# Tuning a minibinder against a YCII-related protein

The starting design was a 91-residue minibinder, modelled with its strands and adjoining loops against a mostly helical patch of a YCII-related domain-containing protein from Pseudomonadota. However plausible they seem, all structures and binding effects described here were computed, not measured.

Target sequence: MKRTFAALVERSSSWEPGKPPQEQSGFDQHAKYMGSLEAEGFIVFAGLMPKSGDVLFIFEAESENEIRQRLSQDPWQKDGHVRLVRVEEIAIRTAALQPTGPGAAPSSR

Starting binder: SEVREVRSGDATVVIYRGRRRAVTVQVFGTGEARDPAVRLELQRRLRRALRSFRGVSPNNDPYMPKLYIAGARTREDVDRVVEIARRVLAE

Predicted complex (target, then binder):
Amino acid sequence: MKRTFAALVERSSSWEPGKPPQEQSGFDQHAKYMGSLEAEGFIVFAGLMPKSGDVLFIFEAESENEIRQRLSQDPWQKDGHVRLVRVEEIAIRTAALQPTGPGAAPSSR
Amino acid sequence: SEVREVRSGDATVVIYRGRRRAVTVQVFGTGEARDPAVRLELQRRLRRALRSFRGVSPNNDPYMPKLYIAGARTREDVDRVVEIARRVLAE
């Protein structure tokens, strides 16, 4: 049974100062890995917080351990560009975000 | 999930097919194709070429622009998307 988790990922020791994400080493490999997780329905939301560079994720997963294991395979986690700093199960109150693609239902709750 | 990749010069288009979502197309690249404006223009060209599919919608994230194709679900649909991407990148 899938459960919903929020997670915060922050930039870490290997982040190259002064370069935007697409200029960081390994960006395309990182983005391809994360794109595959999105296609599987594991990543439901990912939002970059431009001031800090942190990324907020919402996952649908069976456990927190699954999240830690799958994110550990991210090339950027392996090389220290980013690290997972918090993961916690959540209960969704409102979910009316776009642009997750066509057919995203507006929240009626 | 299935991942297909189409590359031409500096540009790379990745096509994902997974359980929960219809086919997703994402634009990457090196050299000149690292520029967000170049990636977004490739995304626009891809969107036009994919208009034969129902339900094509963009995510205009300049770092990794995407197209979601609600009407593309089968392996045969992926093959069509890959062929279209090859043609667009060859232009």

Binder Glu5, Arg39, Lys66 and Arg20 formed salt bridges with target Lys32, Asp28, Glu38 and Glu60, respectively. Binder Tyr68 hydrogen-bonded to target Glu38, and the backbone of binder Gly29 to target Asp28. The binder's Val14, Tyr16 and Phe28 lay along the target's Asp28–Ser36 stretch, while its Tyr63 and Met64 covered target Pro21, Gln22 and Phe27. Each trial was built on and compared with the best design so far, called the parent sequence.

## The loops and strand 5

In trial 1, R34Y/Y63L/Y68F ranked lower than the start. Binder loop residue Arg34 had only grazed the target, whereas Tyr63 had rested on target Pro21 and Gln22. The mutations removed the aromatic ring at 63 and the hydrogen-bonding hydroxyl at 68, on strand 5. Either loss could have mattered, but the variant could not be placed reliably.

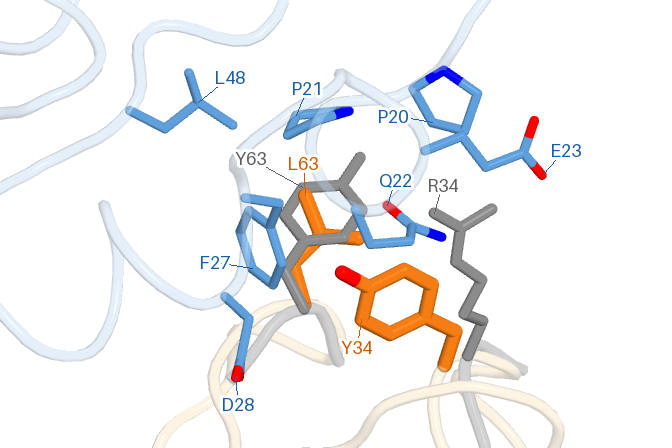
Binder Y63L and R34Y near target Pro21, Gln22 and Glu23, with old side chains gray, new ones orange and target residues blue. These views use one predicted model apiece and draw its polar contacts as dashes; a bond that most other predictions lack is treated as absent in the text.

Predicted affinity increased with R20D/Y68F/A70M in trial 2, making this the parent sequence. The binder shifted: its loop residue 20 let go of target Gly41 and Glu60, and its Arg39 traded target Asp28 for Gln22. Binder Phe68, unable to hydrogen-bond to target Glu38, settled against target Gly101 and Pro102, while binder loop residue Met70 reached target Gly103. This new packing may have outweighed the lost polar contacts.

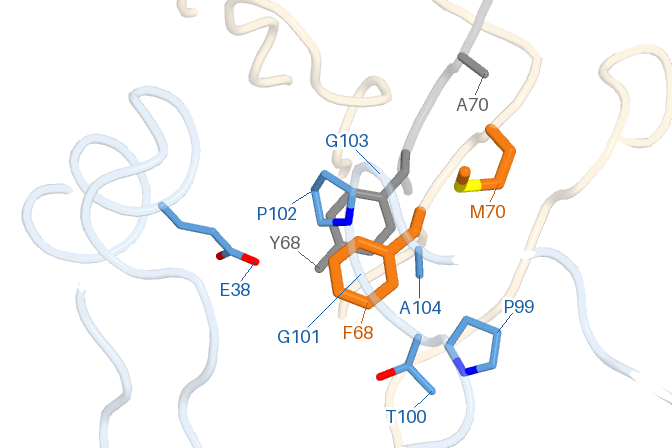
Binder Y68F and A70M with target Glu38 and Pro99 through Ala104.

## The face opposite target Phe27 to Glu38

Trial 3, E5K alone, was predicted to destabilize the complex severely. On binder strand 1, Glu5 had paired with target Lys32, and the lysine variant had no dependable binding geometry. Reversing the charge probably turned attraction into repulsion.

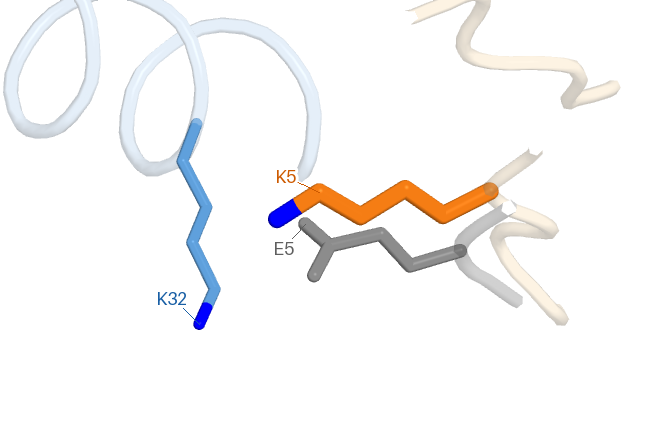
Binder E5K beside target Lys32.

R21G/F28Y/M64R ranked far lower in trial 4. Binder loop residue Arg21 had leaned on target Gly41 and Pro102, while binder Phe28 (strand 3) and Met64 (a loop) had flanked target Ala31. A hydroxyl and a charge may fit poorly around that nonpolar side chain, though the variant's placement was too uncertain to tell.

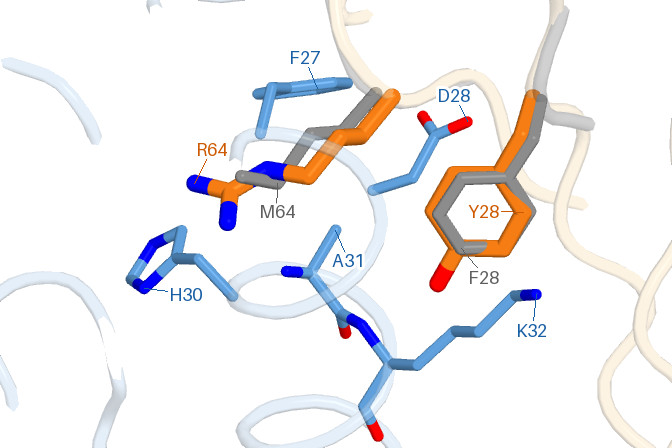
Binder F28Y and M64R, overlaid on the parent's pose, with target Phe27, Asp28, Ala31 and Lys32.

In trial 5, R19P/F28L/F68Y improved predicted binding and was carried forward. The restored binder Tyr68 hydrogen-bonded to target Glu38 while also lying against target Thr100 through Pro102. Binder Leu28 kept the phenylalanine's partners, and Pro19 remained a marginal loop contact. Binder Gly29 and Arg39 re-engaged target Asp28, and binder Val14 returned to target Lys32. Combining the earlier polar contacts with the newer packing plausibly helped, although no mutation was tested alone.

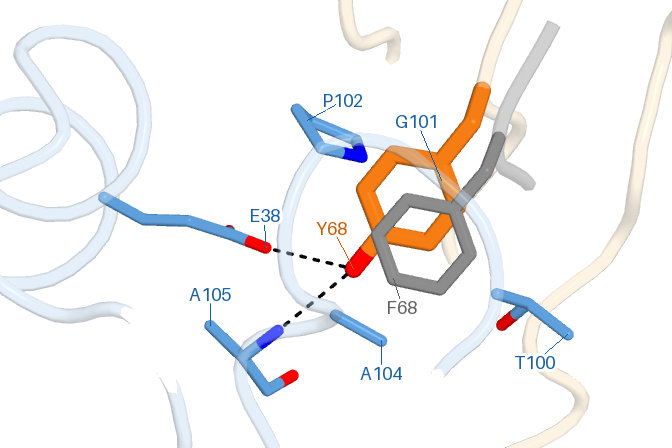
Binder F68Y among target Glu38, Thr100, Gly101 and Pro102.

Predicted affinity decreased steeply with G18S/M64R/Y68S in trial 6. In the binder's loops, Ser18 gained a hydrogen bond to the backbone of target Ala39, and Arg64 stayed on target Phe27 while adding a salt bridge to target Glu38. Binder Ser68, however, retained none of the tyrosine's contacts, a loss the new polar interactions apparently could not offset.

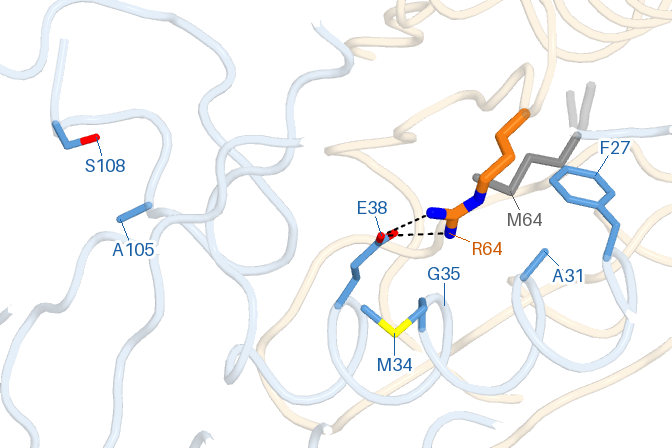
Binder M64R with target Phe27, Ala31, Met34 and Glu38.

Trial 7 combined Y16D/Y68S and ranked far lower. On binder strand 2, Tyr16 had covered target Gly35, Ser36 and Ala39, but aspartate reached only the alanine. Binder Ser68 again found no lasting partner, and the binder moved. Replacing broad rings with short polar groups probably gave up too much packing surface.

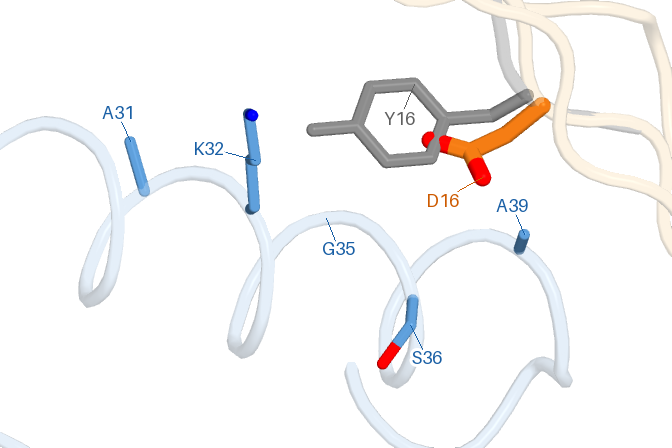
Binder Y16D opposite target Gly35, Ser36 and Ala39.

## The binder's N terminus, helix 1 and strand 5

S1L, in trial 8, was predicted to stabilize the complex and joined the parent sequence. The binder's terminal serine had only brushed target Ser36, Ala39 and Glu40, whereas leucine nestled against them. As the sole mutation it earned the credit, most likely because its larger nonpolar side chain covered more of the helix.

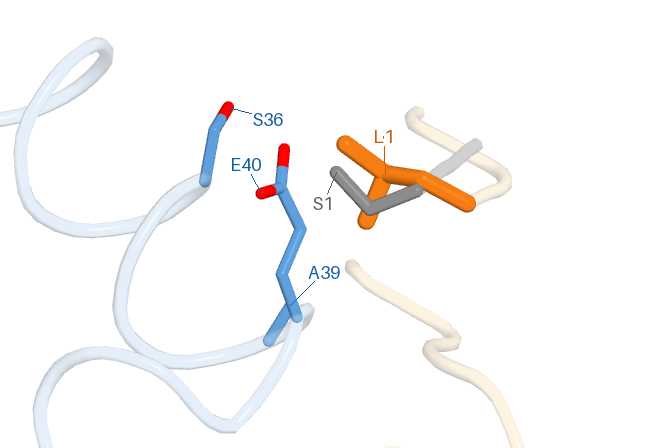
Binder S1L next to target Ser36, Ala39 and Glu40.

In trial 9, R39M/Y68H/M70Y greatly reduced predicted binding. Methionine on binder helix 1 could not keep the salt bridge to target Asp28, and binder His68 scarcely reached target Glu38. Binder Tyr70 gained a hydrogen bond to the backbone of target Thr100 and met target Ala104 and Pro106, seemingly a poor exchange for the interactions with those acidic residues.

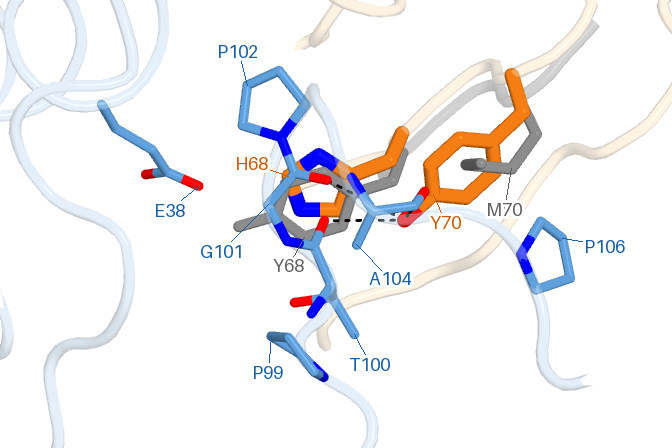
Binder M70Y and Y68H with target Glu38, Thr100, Ala104 and Pro106.

L28V/R39L/Y68L ranked far lower in trial 10, and no trustworthy arrangement emerged. Leucines could supply neither the charge that had faced target Asp28 nor the hydroxyl that had faced target Glu38, and valine offered less reach toward target Lys32. Nonpolar side chains seemed inadequate substitutes opposite these acidic groups.

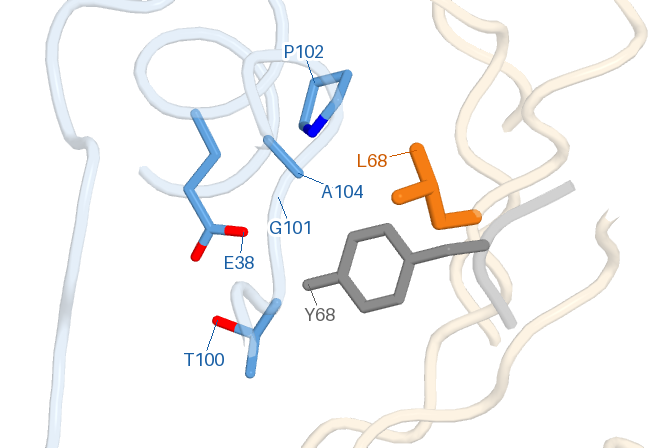
Binder Y68L near target Glu38 and Thr100 through Pro102.

## Around target Gln22, Lys32 and Pro102

With R7Y/Y63F in trial 11, predicted binding was essentially unchanged, and the parent sequence was retained. Tyr7, on binder strand 1, removed a positive charge near target Lys32 but made no lasting contact. Binder Phe63 kept target Pro21, Gln22 and Leu48 and added Pro20, suggesting that the ring mattered more than the hydroxyl here.

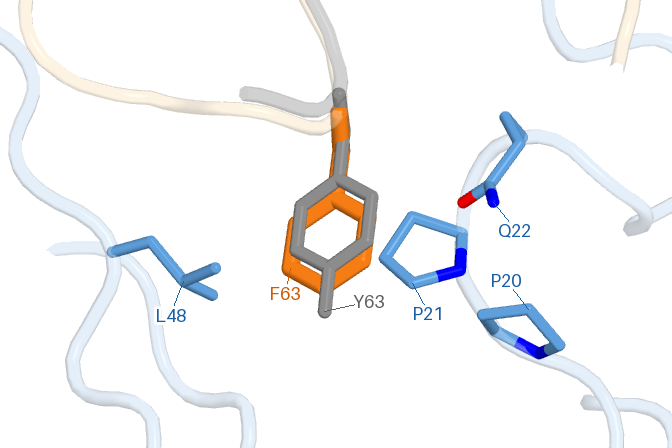
Binder Y63F with target Pro20, Pro21, Gln22 and Leu48.

Trial 12, V14F/P36S/Y68F, was predicted to destabilize the complex strongly, and its geometry was unresolved. Binder Val14 (strand 2) had touched target Lys32, and binder Pro36 (helix 1) target Gln22. Since Y68F had been tolerated in trial 2, crowding by Phe14 or loss of the proline may have contributed alongside the missing hydroxyl.

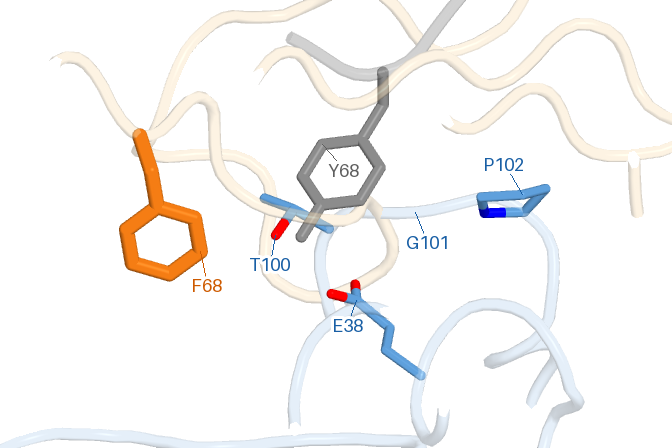
Binder Y68F, superimposed on the parent's pose, with target Glu38 and Thr100 through Pro102.

Predicted affinity decreased sharply for R21G/L28F/I69L in trial 13, again without a reliable placement. Binder Arg21 had contacted target Gly41, Pro102 and Gly103, whereas binder Ile69, on strand 5, had no regular partner. Phe28 had served in earlier parents, so suspicion fell on glycine, which removed a side chain and may have loosened the loop. R21G also appeared in trial 4, likewise with other mutations.

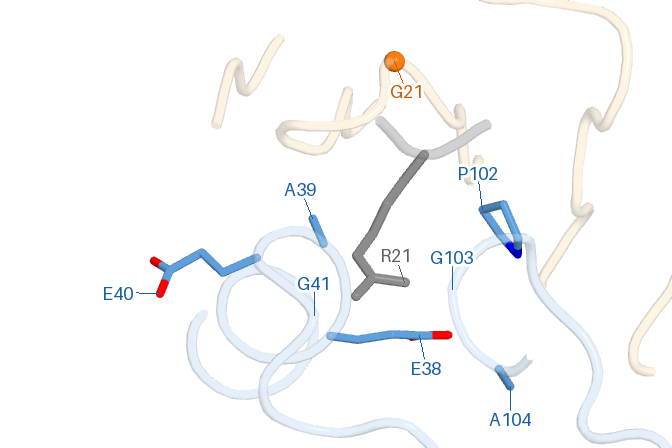
Binder R21G, overlaid on the parent's pose, near target Ala39, Gly41, Pro102 and Gly103.

P36V/M70A ranked higher in trial 14 and became the parent sequence. Binder Val36 only skimmed target Gln22, and binder Ala70 gave up the methionine's contact with target Pro102. Although binder Tyr63 picked up target Pro20, the contacts did not readily explain the gain.

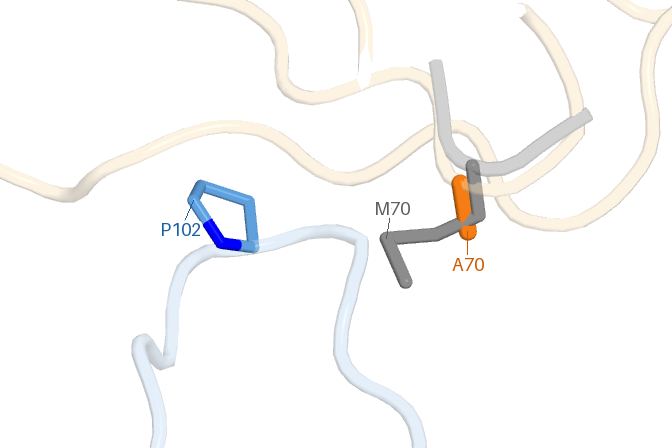
Binder M70A beside target Pro102.

## The binder's sheet and neighbouring loops

In trial 15, Y16F/K66R reduced predicted binding. Binder Phe16 kept the tyrosine's partners and added target Lys32, while Arg66, on binder strand 5, preserved the salt bridge to target Glu38. No lost contact accounted for the cost of these conservative mutations.

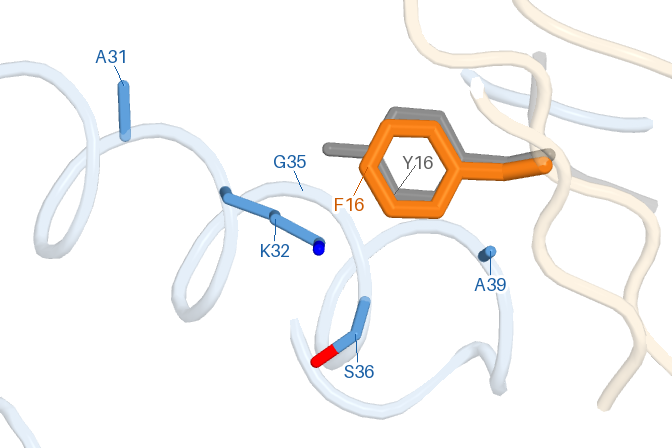
Binder Y16F with target Lys32, Gly35, Ser36 and Ala39.

R17L/E32S/V56L ranked lower in trial 16. These binder positions, on strand 2, a loop and strand 4, made no persistent target contact before or after. Binder Leu28 gained target Ala31 and binder Tyr63 lost target Pro20, so the effect was presumably indirect.

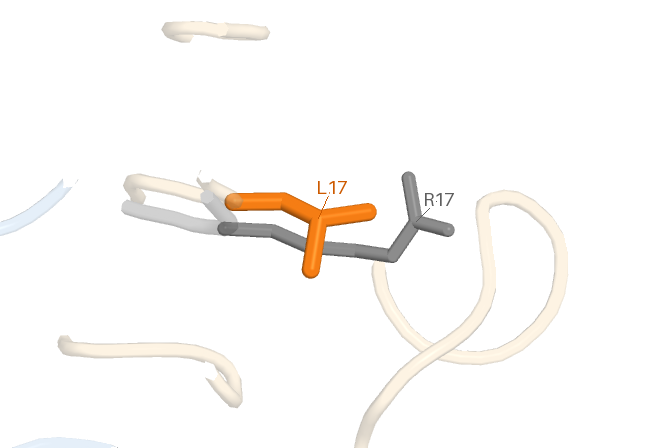
Binder R17L, with no target residue near enough to draw.

Trial 17 introduced R21N/Q26F/R47N, and predicted affinity decreased greatly. Binder Asn21 lost the arginine's hold on target Ala39 and Gly41. On binder strand 3, Phe26 rested on target Gly35 but forfeited the glutamine's hydrogen bond to the backbone of target Ala31. Either loss could have been responsible, while position 47, on binder helix 1, stayed out of contact.

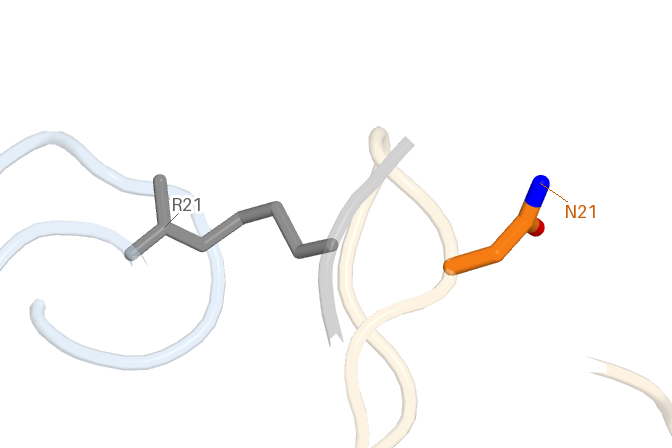
Binder R21N, with the old binder laid onto the new pose and no target residue close enough to draw.

Y16R/N59E/Y63A ranked far lower in trial 18. Binder Arg16 maintained the packing and added hydrogen bonds to target Ser36 and the backbone of target Lys32, while binder loop position 59 remained unengaged. Binder Ala63 kept only target Gln22, so uncovering target Pro20, Pro21 and Leu48 was a plausible cause.

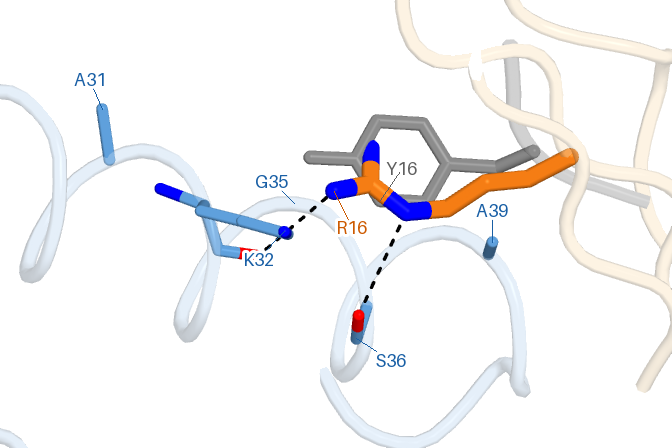
Binder Y16R facing target Lys32, Gly35, Ser36 and Ala39.

In trial 19, V3T/V14N/Y16I was predicted to destabilize the complex. Binder Asn14 still met target Lys32, but binder Ile16 no longer reached target Ser36, and position 3, on binder strand 1, lost its faint touch there too. The binder shifted, and its Arg21 left target Gly41. A branched side chain may cover this flat stretch less well than a ring.

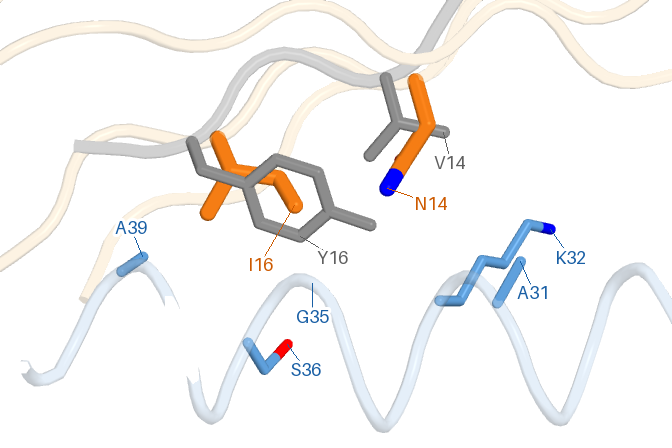
Binder Y16I and V14N with target Lys32, Gly35, Ser36 and Ala39.

## The interface as a whole

The best design came from trial 14 and ranked far higher than the start, from which it differed by S1L/R19P/R20D/F28L/P36V.

Final binder: LEVREVRSGDATVVIYRGPDRAVTVQVLGTGEARDVAVRLELQRRLRRALRSFRGVSPNNDPYMPKLYIAGARTREDVDRVVEIARRVLAE

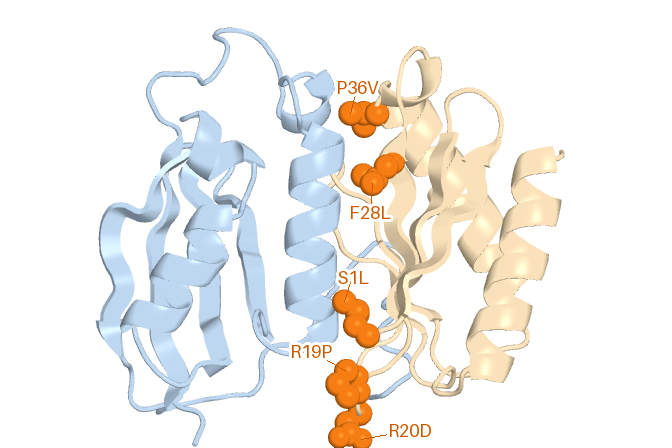
The whole final complex, with the target pale blue, the binder pale orange and side chains that differ from the start as orange spheres.

The predictions favor a binder that complements the charges on the target's helical face: Glu5 opposite target Lys32, Arg39 opposite target Asp28, and Lys66 with Tyr68 opposite target Glu38. Hydrogen bonds from binder Gln26 to the backbone of target Ala31, and from the backbone of binder Gly29 to target Asp28, complete this polar network.

Around it, they favor nonpolar and aromatic cover. On the binder, that means leucine at 1 and tyrosine at 16 over target Ser36 and Ala39, compact Val14 and Leu28 beside target Lys32, Met64 on target Phe27, and an aromatic ring at 63 against target Pro20, Pro21 and Leu48. The long side chain of binder Arg21 extends the interface to target Gly41.

The predictions disfavor a positive charge at binder position 5, short side chains at 16, 21 or 63, a nonpolar residue at 39, and serine, histidine or leucine at 68. Only E5K and S1L were tested alone, so the other preferences are inferred from combinations. Overall, the predictions favor adding packing at the rim while preserving the central charge pairs and aromatic rings.